# Shaping a nanobody against a SymE-like domain

The target is a toxin SymE-like domain-containing protein from Enterobacterales. The site combines helical surfaces with neighbouring strands and loops, mixing hydrophobic and acidic side chains. Every structure and binding outcome here comes from computation, not experiment.

Target sequence: MSIQAAFYQGELPALTLTGRELAQAGFTANTLFRISLYRNGLILTRLDEDTDIAALLAELDGHDREGADWIRENGELYLAGDWLTRSGLPGQSLNIELLPGKIIIIRAEVGTMLA

Starting nanobody: QVQLQESGGGLVQAGGSLRLSCAASGSAYFPLSSDWDRQAPGKQRELVATIYYNGRTKYADSVKGRFTISRDNAKNTVYLQMNSLKPEDTAVYYCNARYLRYGGYVERYWGQGTQVTVSS

Predicted structure:
């Protein structure tokens, strides 16, 4: 059993993460998570009820490197739009690391594997 | 599309109370924040009260202890209970809310406003 990632190519690209490991890492249906651009990839951070929402909103206003979204009702983690394009991930092999309350998504190293 | 509708404004004597309501429609999720702002004639709009998704609140100093923001999630409605009203509370009161939109960004929506007039 493993996390699955699926790209969708519409007007803007989309990426869906699914799998049992998502909930085990704390990304359960209807929870809020932060999206952060990081070094040709994304860091996703689960947010809880103690999150300082005022601070979150201040970071989301006017920032183009931070976003937020909900885990969908069906348990899917859905990423779309400019965040995904700017991450450099569409069209790449992905390395997905799951940690408690955190998901790190980067492209797989091309220079060492593909060359 | 999110729509916000205020109600509950009116004329009240100083020392009296009013309760404003802001009913929301058009979203499957609650907003990250809901605000009440007010604007008196010839003045800039000012923030009165905020309630955040996690239930925390904050208030302008001029209304602390007199006004209470709350919400009823089942009705998708945010309230402003206004007690001990003063003539300087006279204004058009606007609700507004910040929602997550597709693609992970935040958008703010406004109601059309409700008049509160406090006579001395």
């Amino acid at each position: 059993m493993s996390i699955q990632a699926a790209f969708y190519q519409g007007e803007l690209p989309a990426l869906t993460l699914t799998g049992r490991e998502l909930a085990q890492a704390g990304f359960t249906a209807n929870t809020l998570f932060r999206i952060s651009l990081y070094r040709n990839g994304l860091i996703l951070t689960r947010l809880d009820e103690d999150t300082d929402i005022a601070a979150l909103l201040a970071e989301l206003d006017g920032h183009d490197r931070e976003g937020a979204d909900w885990i969908r009702e069906n348990g899917e983690l859905y990423l779309a739009g400019d965040w995904l394009t700017r991450s450099g991930l569409p069209g790449q092999s992905l390395n997905i690391e799951l940690l408690p309350g955190k998901i790190i998504i980067i492209r797989a190293e091309v220079g060492t594997m593909l060359a | 599309q999110v729509q916000l509708q205020e109600s509950g404004g009116g004329l009240v004597q100083a020392g009296g109370s009013l309760r404003l309501s802001c009913a929301a429609s058009g979203s499957a999720y609650f907003p990250l924040s809901s605000d009440w702002d007010r604007q008196a004639p010839g003045k800039q709009r000012e923030l009165v009260a905020t309630i955040y998704y996690n239930g925390r609140t904050k208030y302008a100093d001029s209304v602390k202890g007199r006004f209470t923001i709350s919400r009823d999630n089942a009705k998708n409605t945010v309230y402003l209970q206004m007690n001990s009203l003063k003539p300087e509370d006279t204004a058009v009161y606007y609700c507004n809310a910040r929602y997550l939109r597709y693609g992970g960004y935040v958008e703010r929506y406004w109601g059309q406003g409700t008049q509160v007039t406090v006579s001395s």

Numbering runs sequentially along each chain, without an antibody scheme. Initially, the binder's CDR1 rests on target L32, L57 and W70, CDR2 meets the helix carrying I53 and A54, and CDR3 reaches from L57 across to W83. Each round modifies the baseline, the best design so far.

## CDR1 and its neighbours

With S33P installed, the nanobody is predicted to be a far inferior binder. Its S33 only grazes target L57, yet the variant has no reliable pose. Proline restricts the backbone and removes an amide hydrogen, so it may distort the loop.

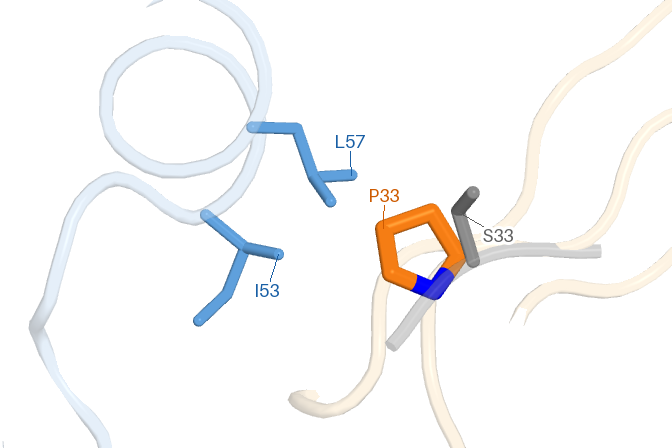
S33P, laid onto the earlier pose near target I53 and L57, with the old side chain gray, the new one orange and target residues blue. These views use one predicted model apiece and draw its polar contacts as dashes; the text goes by what most predictions agree on, which may be fewer bonds.

Predicted binding goes down with L32I. The binder's isoleucine keeps leucine's contacts with target L32, L57 and W70 and adds I53. Elsewhere, binder Y29 leaves W70, V106 leaves L60, and R98 loses its salt bridge to D61. The new shape seems to unsettle the surrounding fit.

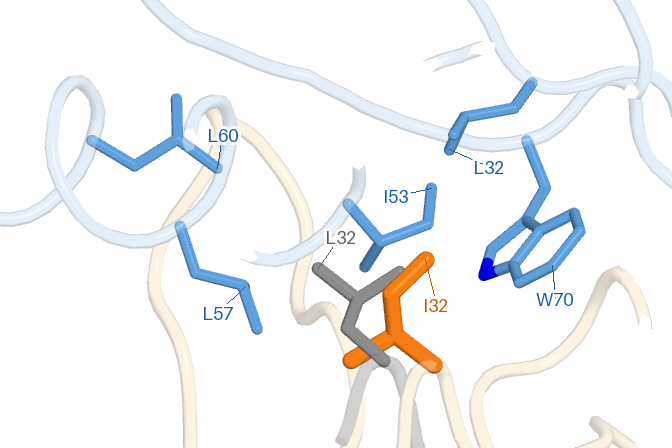
L32I among target L32, I53, L57, L60 and W70.

Between the baseline and a variant carrying Y53F and Y102S, the models favor the baseline by far. Binder Y53 lies against target W70 and Y102 against A80. Removing a hydroxyl from one and the ring from the other leaves no dependable pose, and neither change can be blamed alone.

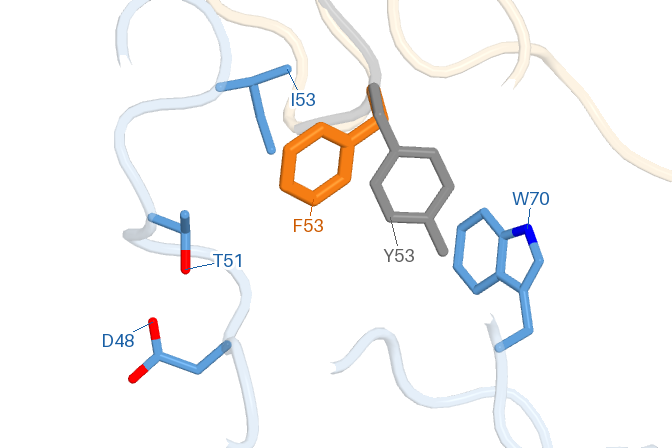
Y53F, laid onto the earlier pose near target D48, T51, I53 and W70.

Expected affinity after L32T and Y52D is about unchanged. The smaller threonine keeps target L57 and W70 but loses L32, while the aspartate keeps only I53 from tyrosine's I53, A54 and L57. Binder N54 also loses its hydrogen bonds. New contacts may compensate, including a salt bridge from binder K58 to the target's own D52.

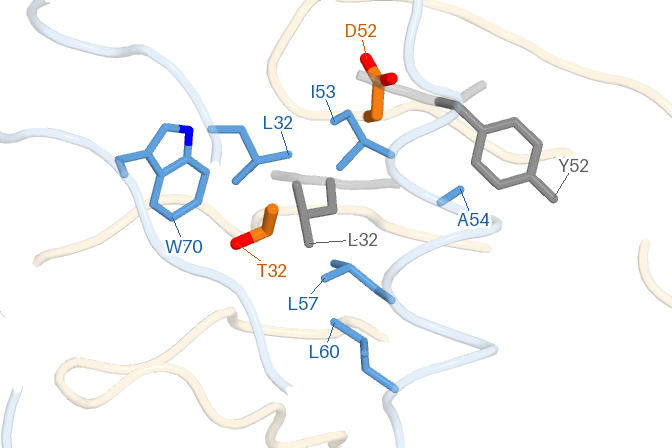
L32T and Y52D beside target L32, I53, A54, L57 and W70.

## CDR3 and the surface around target W83

With G104F installed, the nanobody is predicted to be a superior binder. Glycine offers only a backbone hydrogen bond to target A68. Phenylalanine keeps it and packs against I35, L37, W83 and the R65–G67 stretch, apparently filling a vacant hydrophobic recess. Binder G103 loses its bond to W83, but Y105 now packs there and hydrogen-bonds to R86. This becomes the baseline.

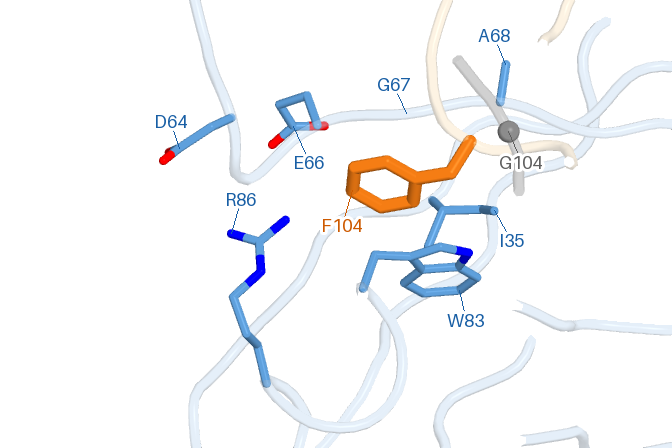
G104F among target I35, E66, G67, A68, W83 and R86.

Modelled binding falls with F104L. Leucine still touches much of the recess, but loses target I35 and the backbone bond to A68, and binder Y105 lets go of R86. Hydrophobicity alone seems insufficient without the ring's reach and flat shape.

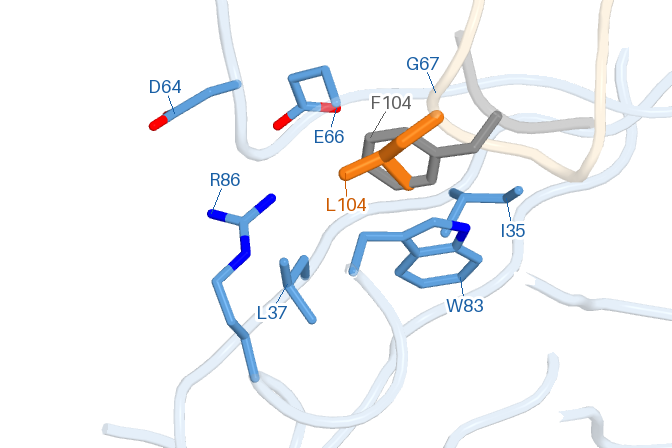
F104L among target I35, L37, E66, G67, W83 and R86.

## The helical face and its flanks

Of the baseline and a variant with Y29F and L32Y, the baseline is the far better predicted binder. Position 29 moves from brushing target R72 to lying on L12 and A80. Tyrosine at 32 touches I53 and W70 but loses target L32 and L57. The pose shifts, taking binder Y52 off the helix, though this pair cannot tell us which change is responsible.

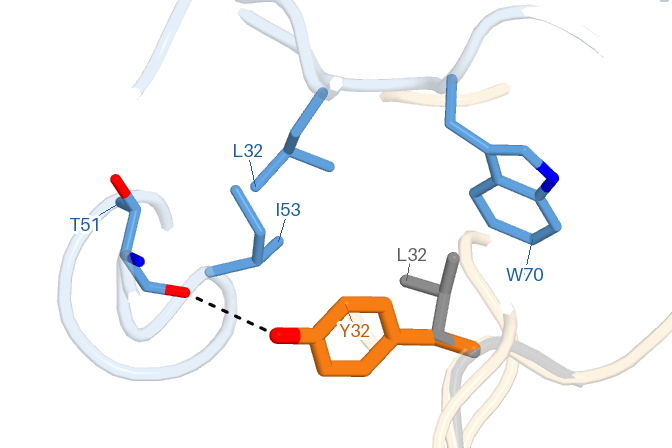
L32Y near target L32, T51, I53 and W70, with the old binder laid onto the new pose.

Computed affinity after R98Y and F104G is reduced. Tyrosine at 98 retains arginine's contact with target L57 and touches D61, but cannot form a salt bridge. Glycine keeps the A68 bond while emptying the recess, and the pose shifts. Since this undoes an earlier gain, the effect of R98Y itself remains unclear.

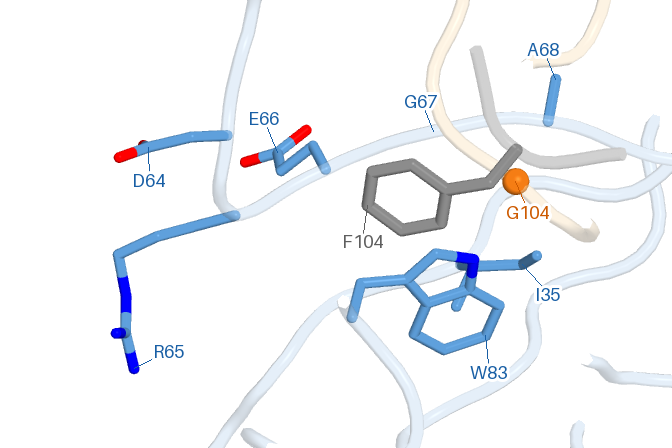
F104G beside target I35, R65, E66, G67, A68 and W83.

With Y52F installed, we expect a roughly equivalent binder. The ring stays on target I53 and A54, losing only L57, so the hydroxyl appears dispensable. The baseline keeps tyrosine.

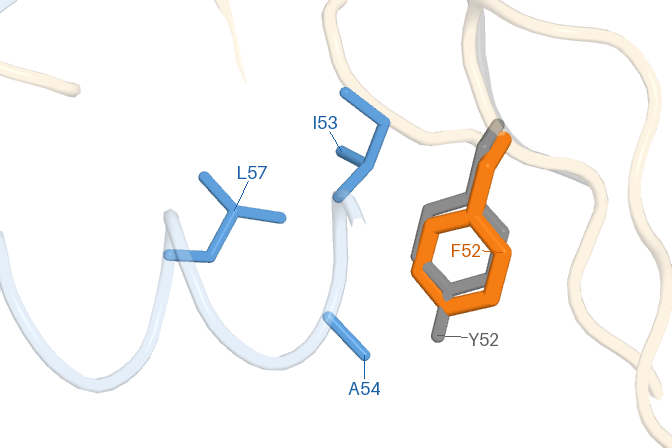
Y52F against target I53, A54 and L57.

Predicted binding drops sharply with L32Y alone. The tyrosine touches target I53, L57 and W70, but loses target L32. Again the pose shifts, and binder Y52 leaves A54 and L57. The ring is probably too bulky for leucine's place, which could also account for the result alongside Y29F.

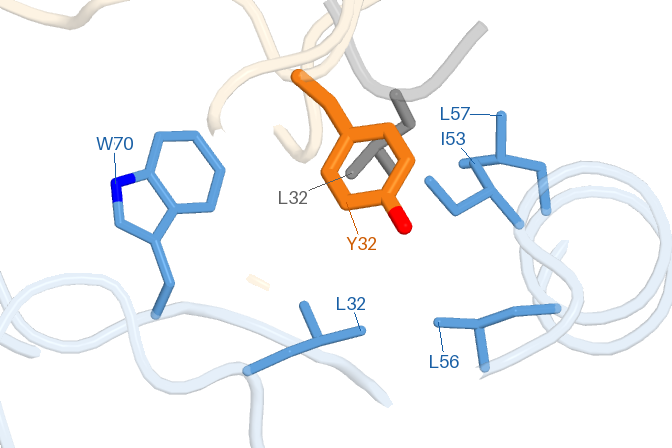
L32Y among target L32, I53, L57 and W70.

Comparing the baseline with a variant carrying Y53R and F104G, the models strongly prefer the baseline. Binder Y53 packs on target L32 and W70, and F104 fills the recess, whereas the variant finds no convincing pose. The starting design docks with glycine at 104, which implicates arginine, a flexible, charged substitute for a ring on a hydrophobic patch.

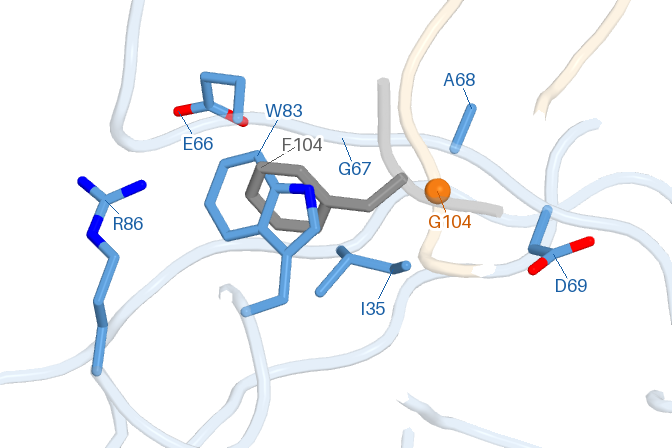
F104G near target I35, E66, G67, A68, D69 and W83.

## The edges of the site in CDR2 and CDR3

Predicted affinity after N54Y is improved. Asparagine hydrogen-bonds to the backbone of target E49 and T51. Tyrosine instead bonds to the backbone of L32 and L47 and packs against both, along with D48 and E49. Binder Y53 gains a bond to the N30 backbone too. Combining polar anchoring with a broad ring seems to outweigh binder L32 leaving W70 and Y52 leaving L57. This is the new baseline.

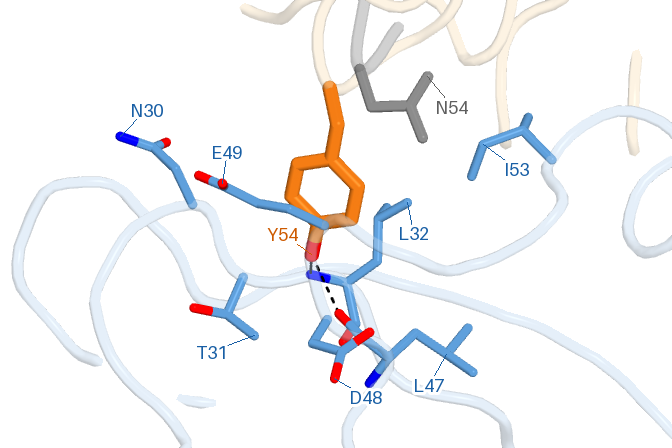
N54Y among target N30, L32, L47, D48 and E49.

With G103R installed, the nanobody is expected to be an inferior binder. Arginine preserves glycine's backbone bond to target A68, adds a salt bridge to D69, bonds to the Y78 and A80 backbone, and packs on I35, L79 and W83. Binder F104 loses L37, but the contacts do not really explain the decline. Burying a charge or restricting the loop may carry a cost.

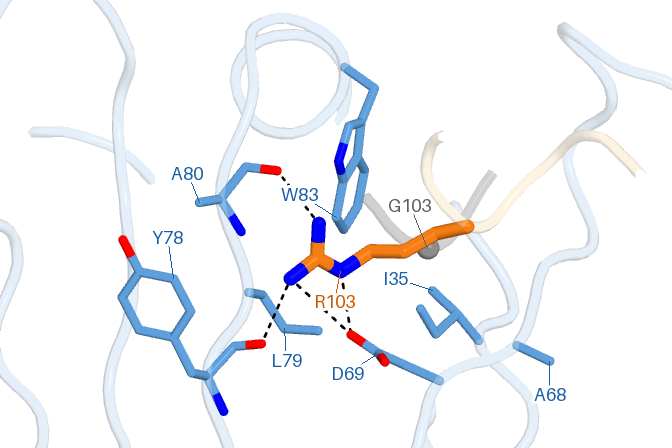
G103R among target I35, A68, D69, Y78, L79, A80 and W83.

Modelled binding falls steeply with Y54V. Valine touches only target E49 and I53, giving up tyrosine's bonds to L32 and L47, while binder Y53 loses N30 and L32. Unlike asparagine and tyrosine, valine has no side-chain hydrogen-bonding group, which plausibly matters beside this exposed backbone.

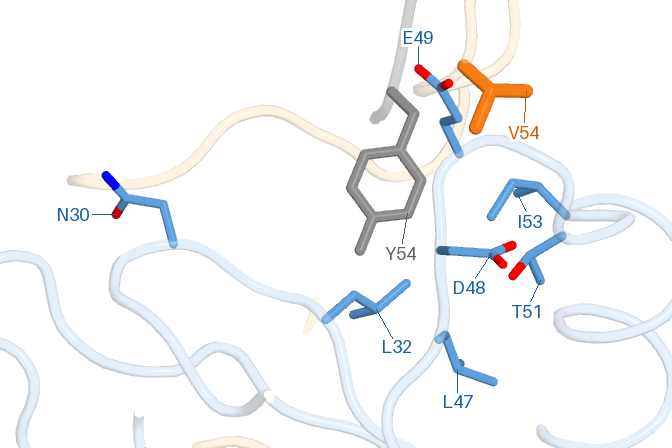
Y54V near target N30, L32, L47, E49 and I53.

Of the baseline and the Y102M variant, neither is clearly the better predicted binder. Methionine loses tyrosine's contact with target A80 but keeps L12 and the backbone bond to W83. A ring seems optional here, and the baseline stands.

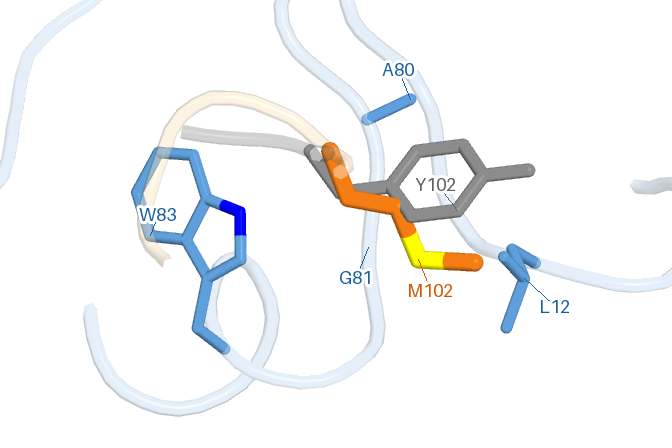
Y102M beside target L12, A80, G81 and W83.

Expected affinity after F30L and V106L is improved. Neither residue at binder position 30 makes steady target contact. At 106, leucine meets the same target L57 and L60 as valine, perhaps more snugly, and binder G103 gains a backbone bond to D69. The credit cannot be divided, and both changes are kept.

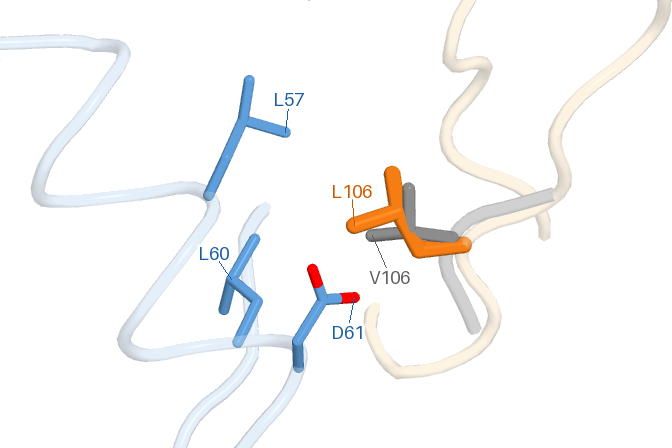
V106L against target L57, L60 and D61.

## The assembled interface

The best design carries F30L, N54Y, G104F and V106L. It has a confidently modelled interface and is predicted to bind far better than the start.

Final nanobody: QVQLQESGGGLVQAGGSLRLSCAASGSAYLPLSSDWDRQAPGKQRELVATIYYYGRTKYADSVKGRFTISRDNAKNTVYLQMNSLKPEDTAVYYCNARYLRYGFYLERYWGQGTQVTVSS

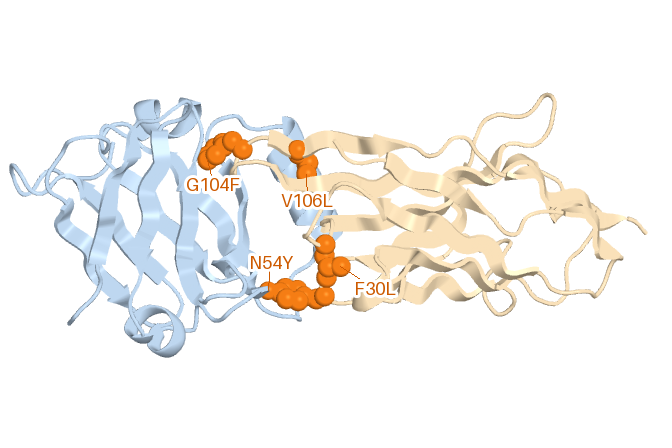
The final complex, with the target pale blue, the binder pale orange and side chains that differ from the start as orange spheres.

The predictions favor two aromatic anchors on the binder: phenylalanine at 104, filling the recess lined by target I35, L37 and W83, and tyrosine at 54, packing and hydrogen-bonding at target L32 and L47. Between them, they favor leucine at binder 32 and 106 against the hydrophobic surface around target L57. Binder Y53 is worth retaining on target L32, as is R98 opposite D61, though the arginine's contribution is not isolated. Glycine suits 103, where the backbone bonds to target A68 and D69. There is more freedom at binder 52 and 102, which accept phenylalanine and methionine respectively.

The models argue against proline at binder 33, tyrosine or isoleucine at 32, arginine at 53 or 103, valine at 54, and shrinking the side chain at 104. Added contacts appear to help most when the neighbouring loops can keep their fit.